# Designing a minibinder for a DUF4352 domain

The target is a DUF4352 domain-containing protein from Actinomycetes.

Target sequence: MLAGCGGSEGEPESAPATQAPTISEAPTSEAATSEAESTEEETSEEPTSEAPETTEPEAIEVHQIGEPAESPTADLVVNAIEDRDGIPMPNGLPDMPAVLEPEEGERLWYVDITWTNNLSESVAKECHGPYAMDLHAFDVEGREMLMVEQPGFIEGQNCQTGLMQGQTGTWLTAFHGLDAEFGWLAFDDYNGDPVFVVKNPDLELYQE

Starting binder sequence: QTPRIVVPGNARNPKVVKLMERLAVTEALELAGLAAADADARFRRREGSDNPNSADFEVEVTRRPR

In silico complex, binder last:
Amino acid sequence: MLAGCGGSEGEPESAPATQAPTISEAPTSEAATSEAESTEEETSEEPTSEAPETTEPEAIEVHQIGEPAESPTADLVVNAIEDRDGIPMPNGLPDMPAVLEPEEGERLWYVDITWTNNLSESVAKECHGPYAMDLHAFDVEGREMLMVEQPGFIEGQNCQTGLMQGQTGTWLTAFHGLDAEFGWLAFDDYNGDPVFVVKNPDLELYQE
Amino acid sequence: QTPRIVVPGNARNPKVVKLMERLAVTEALELAGLAAADADARFRRREGSDNPNSADFEVEVTRRPR
């Protein structure tokens, strides 16, 4: 076992005590104080929180397909969200299909967005959408879908050049979903917080 | 008419749960014709769904008294 039998566990207590006791102040104070070692724990990290008085209900900006959505990062319109039997990807990598199809029992949701870059930084590739604006799709039951791999190869978009501030371009993407209707898209800012949602206009999130 | 949201019971990402709550609030405000600044909202979890691993929430908004 052990560890330890190294023989020489020196611990350096050879106090470098060449400290001449020239300064004779007797700070022997604390040695005795700890007769009971502070088994104290840090105090107070309590959620005794404040009494939140004015809590407006927290809503989120919701838009329909075809409706403009504005944000500091980009303005955009979701032009379409469509259940497709296939999405052409004719210039994809050699191991990619020329037409992306849904897996058996699943849906393939094609998303078409027009967007304008609002940031002073340019974006290198139009087809990648606004800077750091992640997109998340959910079905009507609130289950998150998976974005397809390599959406830049979807036919009909520009992956060669980008957008400067104020310029408008196209952002095509798609999601694999379970066999359910589309619910909504959430658009995140670069911190990962949703700033607005585009909802299926026929979605009722509630009652009955 | 009380809006409600179904949140999958295995949804553990707090950002997703919060998004669903915010969506429900937005719809409830629209149904009530209220701005968020004029309203209070209350969430209530429903029990007894057919899927024991999911939860429904109801959202009721009321006009804040002046």

All structures and effects on binding here are computed predictions, not measurements.

## The helix and its neighbouring strands

Problem. Trial 1 applies K15E/L19K/T26S to the starting binder, the first reference. On its helix, K15 grazes target G192, L19 rests on target F138, and T26 touches target V62 and hydrogen-bonds to the target's I60 backbone. What happens?

Solution. Computed binding goes down sharply, and the binder cannot be placed reliably. Putting charged lysine against an aromatic surface is a plausible cause, although the other changes may contribute.

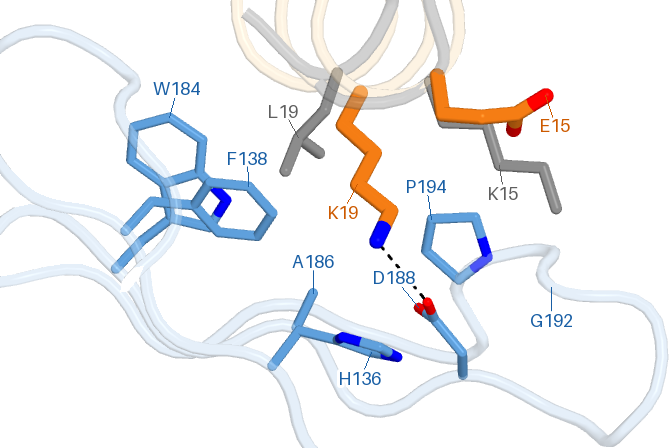
L19K and K15E near target F138, W184 and G192, with old side chains gray, new ones orange and target residues blue. The close-ups each come from a single predicted structure, whose polar contacts are dashed; the description keeps to bonds found in a majority of the models.

Problem. Trial 2 makes L19I/A37Q, replacing the leucine on target F138 and a loop alanine that brushes target E56. How does it rank?

Solution. It ranks lower, with no dependable pose. Isoleucine is also hydrophobic, so side-chain shape may matter at position 19, unless A37Q is responsible.

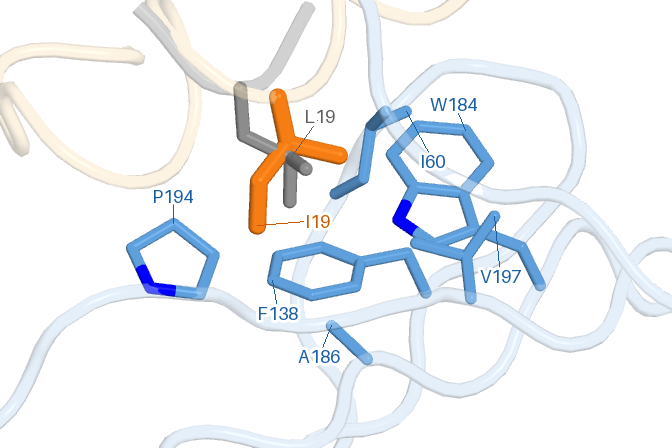
L19I among target I60, F138, W184 and P194.

Problem. Trial 3, L19Q/R64K, changes the same leucine and a loop arginine that hydrogen-bonds to the backbone of target T55. What is the effect?

Solution. The pair is predicted to be very damaging and leaves the pose uncertain. Polar glutamine probably suits the hydrophobic patch poorly, though R64K is not tested separately.

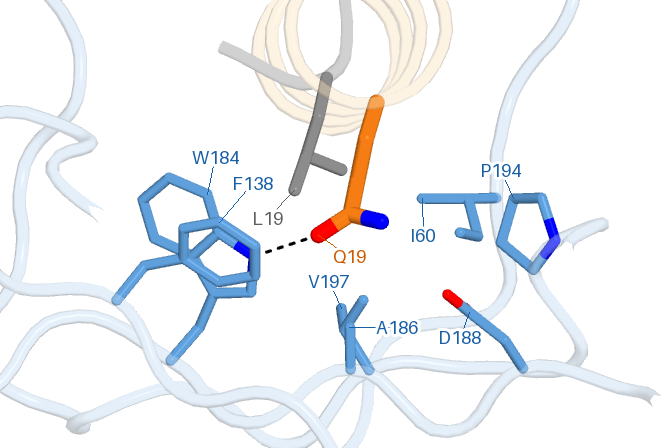
L19Q beside target F138, W184 and D188.

Problem. Trial 4 introduces I5Y/A39Q. I5, on the binder's first strand, lies against target L205, while A39, on its second, skims target P57. Which way does computed binding move?

Solution. It goes down, so the starting design remains the reference. Y5 reaches target L205 and Y206, but the binder shifts. Despite new contacts with target Q207, binder K18 and R22 lose their salt bridges to target E58. The bulkier ring may favor the strand's fit at the helix's expense.

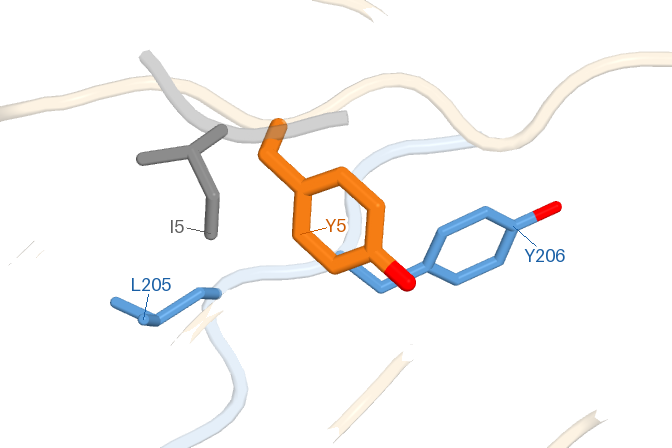
I5Y by target L205 and Y206, with the old binder overlaid on the new pose.

Problem. Trial 5 combines V16T/L23M/R42Q. On the binder's helix, V16 touches target F138, and L23 sits among target I60, W184 and V197. R42, on the second strand, has no stable partner. How does the combination fare?

Solution. It is predicted to be advantageous and becomes the reference. T16 and M23 keep the old contacts, adding target G142 and L205 respectively, and binder V6 gains a backbone hydrogen bond to target L205. Better strand pairing may explain the gain, but no single change can claim it.

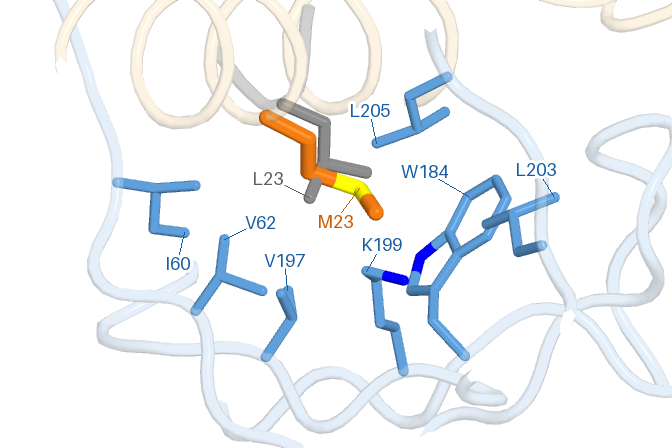
L23M among target I60, W184, V197 and L205.

Problem. Trial 6 tests K18Y/A36S. Binder K18 forms a salt bridge from the helix to target E58, and binder A36, in a loop, leans on target E56. What follows?

Solution. This is a much poorer predicted binder, without a reliable placement. Tyrosine cannot keep the salt bridge and serine makes the loop more polar, but there are no trustworthy contacts to show whether either matters.

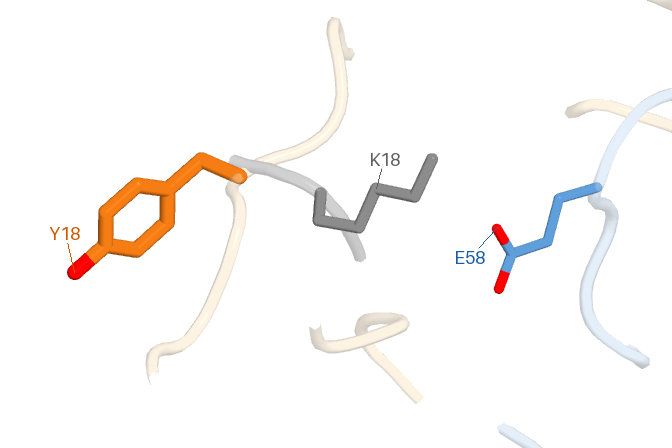
K18Y near target E58, with the variant overlaid on the earlier design's pose.

## The first strand and the target's C-terminal tail

Problem. Trial 7 makes P3F/M23L. P3, on the binder's first strand, has no lasting contact, while binder M23 touches target I60, W184, V197 and L205. Where does this variant rank?

Solution. It ranks far higher and is carried forward. F3 lies against target Y206, and L23 retains the methionine's partners except L205. Binder P8 settles against target V140 and L203, its backbone hydrogen-bonding to target W184. The aromatic pairing and reseated strand probably help, though the changes are not separated. Binder K18 loses its salt bridge, which therefore seems dispensable.

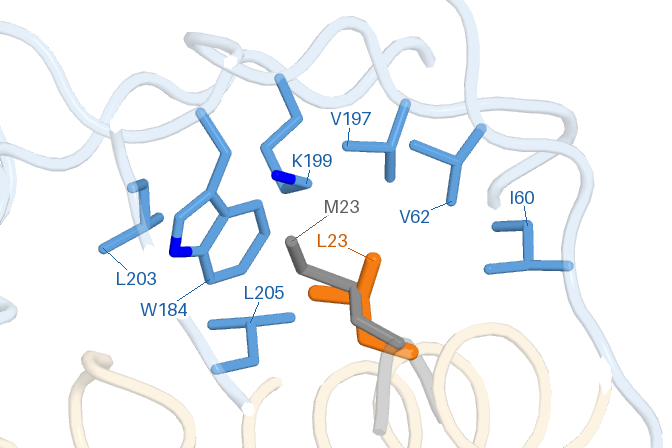
M23L surrounded by target I60, W184, V197 and L205.

Problem. Trial 8 is R4K/R44W. Binder R4 packs against target Q207, and their backbones share a hydrogen bond. Binder R44, on the second strand, has no settled contact. What do the replacements do?

Solution. Computed binding goes down steeply. K4 keeps the backbone bond but loses the packing, and W44 finds no partner. Binder P8 moves toward target E141 and G142, giving up target V140, L203 and the hydrogen bond to W184. The first strand's exact seating may be important.

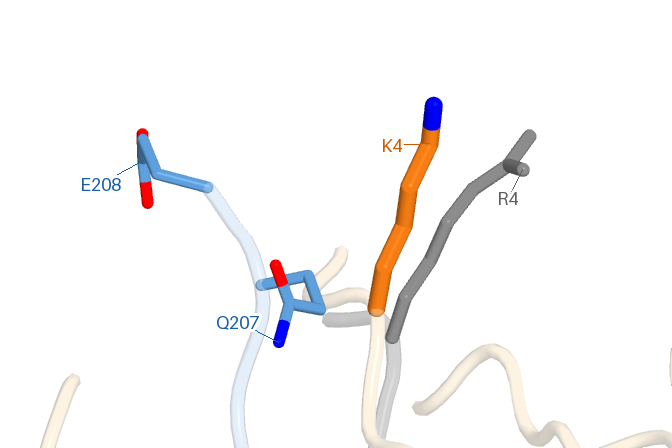
R4K alongside target Q207 and E208.

Problem. Trial 9 brings V6Q/P8R. Binder V6 pairs with the backbone of target L205 and touches Q207, while binder P8 engages target V140, L203 and W184. What is the result?

Solution. The variant is a far poorer predicted binder. Q6 preserves the valine's contacts, whereas R8 trades the proline's for a salt bridge with target E141. That points toward P8R: a charge pair probably cannot replace a snug nonpolar fit and a backbone hydrogen bond.

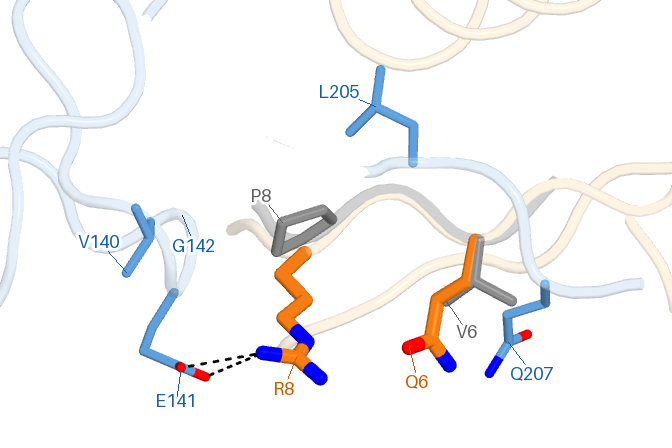
P8R and V6Q near target V140, E141, L205 and Q207, with the old binder superimposed on the new pose.

## The second strand and the binder's loops

Problem. Trial 10 applies Q42R/F43I to the binder's second strand, where Q42 has no regular partner and F43 only grazes target E53. How does it compare with the reference?

Solution. It is a better predicted binder and takes over as the reference. The restored R42 meets target T54 and E56. I43 packs against target T55 and P57 and forms a backbone hydrogen bond with T55. Isoleucine favors extended strands and arginine complements an acidic segment, so either could help.

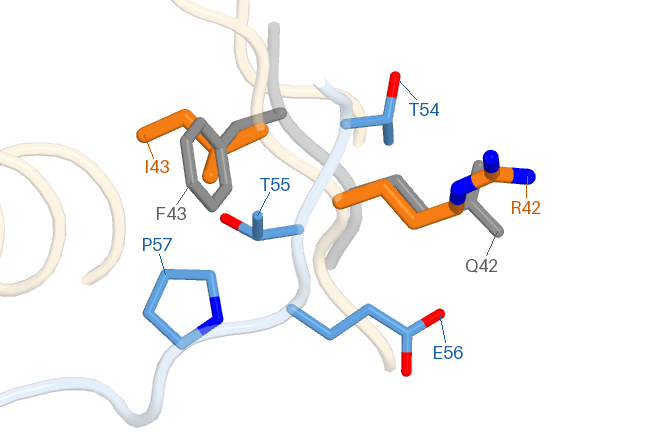
F43I and Q42R along target T54 to P57, with the old binder overlaid on the new pose.

Problem. Trial 11 makes K18Y/I43F. Binder K18 now has no consistent contact, and binder I43 holds target T55 and P57. What happens to computed binding?

Solution. It goes down. Y18 and F43 both touch target P57, but position 43 loses its packing and backbone bond with target T55. Isoleucine may fit better here, although K18Y also appears in the poorer variant of trial 6.

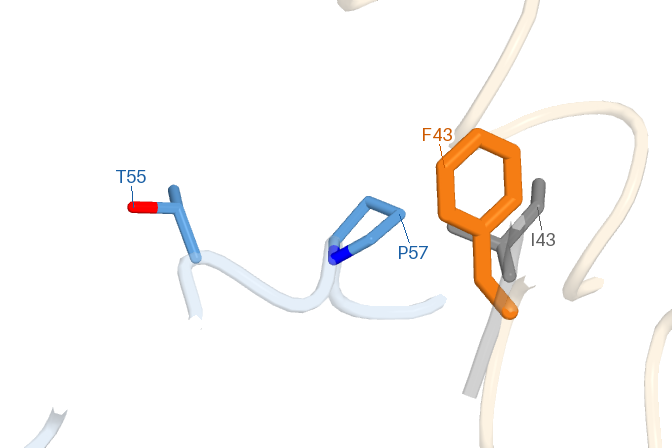
I43F next to target T55 and P57.

Problem. Trial 12 alters the binder's loops with A36Q/N53S. A36 brushes target A59, and N53 rests on target G142. How does the design respond?

Solution. It ranks much lower. Q36 gains a hydrogen bond to the backbone of target A59, but S53 merely skims target E141. Binder P8 loses target L203 and its bond to W184, and binder T16 leaves target F138. These wider losses probably outweigh the local gain.

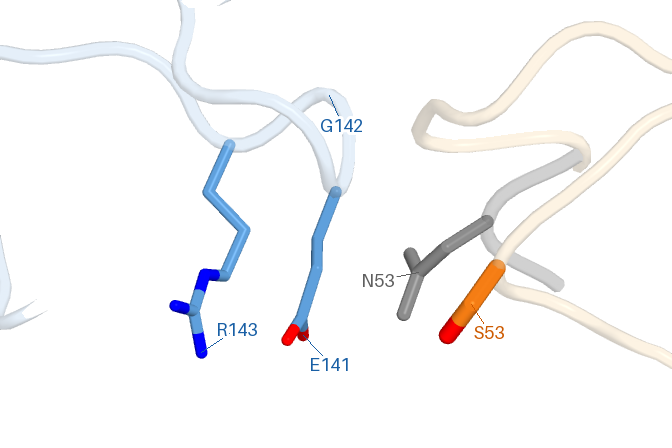
N53S near target E141, G142 and R143.

## Across the strands and helix

Problem. Trial 13 tests F3L/R45M. Binder F3 lies on target Y206, while binder R45, on the second strand, lightly touches target P52 and E53. What is the outcome?

Solution. The changes are predicted to be tolerated, ranking about level with the reference, which is kept. L3 still covers target Y206, and M45 grazes target P52. Position 3 may need only a sizeable hydrophobic group, aromatic or otherwise.

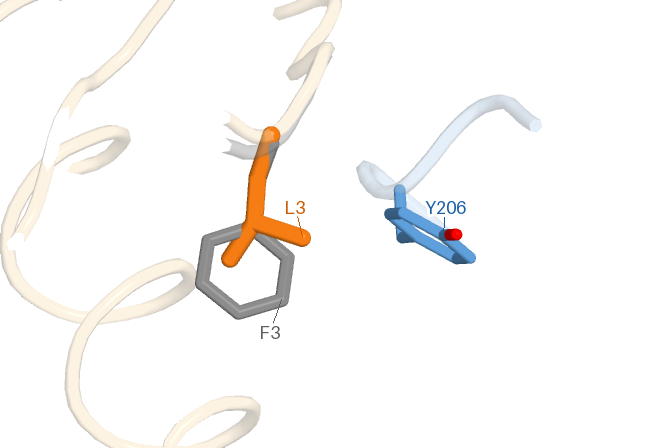
F3L beside target Y206.

Problem. Trial 14 introduces R4I/R44F. Binder R4 has its packing and backbone bond with target Q207, and binder R44 now rests on target P52. How do hydrophobic replacements fare?

Solution. They are predicted to be strongly damaging. I4 loses the backbone bond and scarcely reaches the target's tail, F44 has no stable contact, and binder P8 slips from its seat. As in trial 8, losing R4 may unsettle the first strand, but both trials also replace R44.

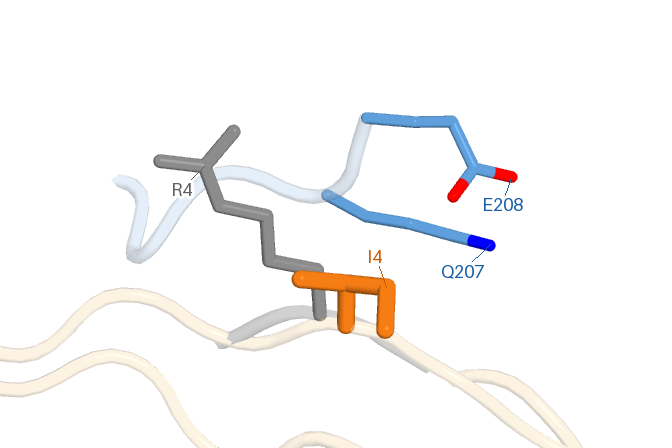
R4I by target Q207 and E208.

Problem. Trial 15 is L19Y/A36K. Binder L19 now sits against target W184 and P194, and binder A36 just reaches target A59. Where do the larger side chains leave the design?

Solution. It ranks far lower. Y19 touches target A186 and P194 and hydrogen-bonds to D188, while K36 meets target A59. However, binder P8 loses target L203 and its bond to W184, and binder T16 loses target F138. Tyrosine may be too bulky for a site that suits leucine, though A36K could share the blame.

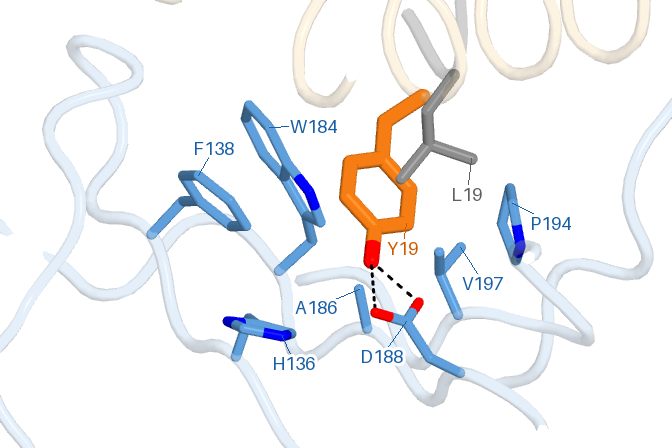
L19Y among target W184, A186, D188 and P194.

Problem. Trial 16 makes N10D/R45Q. Binder N10, in a loop, has glancing contact with target F138 and G142, as binder R45 does with target P52 and E53. What does the shift in charge do?

Solution. Computed binding is essentially unchanged, and the reference stays. D10 lies near the like-charged target E144, Q45 has no steady partner, and binder K15 gains a salt bridge to target D188. These effects may cancel, or each may be small.

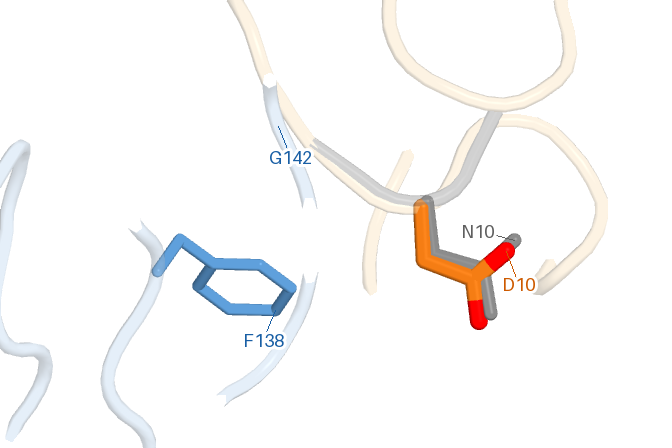
N10D near target F138 and G142, with the old binder superimposed on the new pose.

Problem. Trial 17 swaps basic residues with K18R/R44K. Binder K18 lacks a stable partner, and binder R44 touches target P52. How does the swap rank?

Solution. It ranks about the same and is not carried forward. Neither new side chain holds the target. Binder V25 loses target P57, binder R42 loses target T54, and binder I43 loses its backbone bond to target T55. The contacts do not explain the level result, though they suggest some slack along this edge.

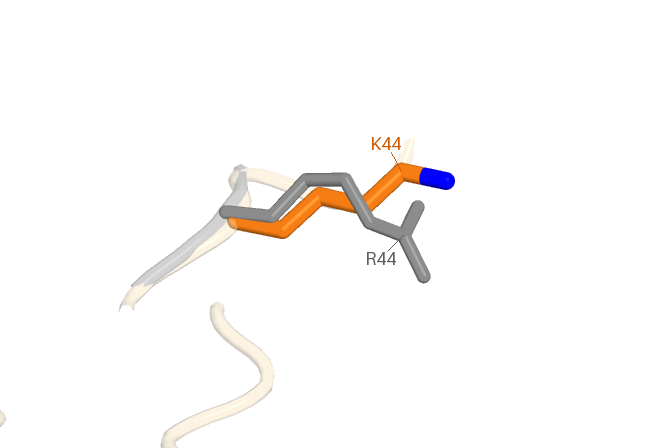
R44K with the old binder overlaid on the new pose and no target residue near enough to draw.

## The whole interface

The best design is the reference from trial 10, a far better predicted binder than the start. Because L23M and R42Q are reversed along the way, its net changes are P3F/V16T/F43I.

Final binder sequence: QTFRIVVPGNARNPKTVKLMERLAVTEALELAGLAAADADARIRRREGSDNPNSADFEVEVTRRPR

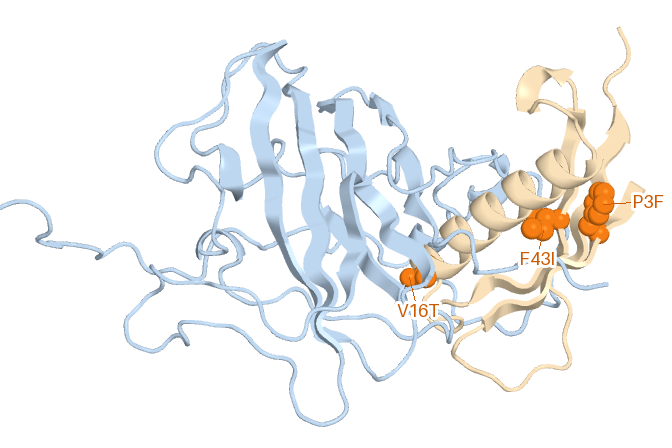
The final complex, with the target pale blue, the binder pale orange and side chains that differ from the start as orange spheres.

The predictions favor a helix that presents hydrophobic L19, M20 and L23 to the target patch around I60, W184, P194 and V197. Binder T16 covers target F138, while binder R22 and T26 supply hydrogen bonds to the target's backbone.

Along the first strand, they favor phenylalanine or leucine at position 3 against target Y206, isoleucine at 5, and backbone pairing of binder R4 and V6 with target Q207 and L205. Compact P8 appears central, since its hydrogen bond to target W184 and its packing against L203 disappear in several of the poorest variants. On the second strand, binder R42 and I43 together suit target T54 to P57, while position 45 accepts either methionine or glutamine.

The predictions argue against charged, polar or differently shaped replacements for binder L19, tyrosine at 5 or 18, larger residues at 36, and replacing R4 or P8. Each warning rests on combined changes. Overall, they favor keeping the helix and first strand seated over adding a salt bridge or hydrogen bond that disturbs that fit.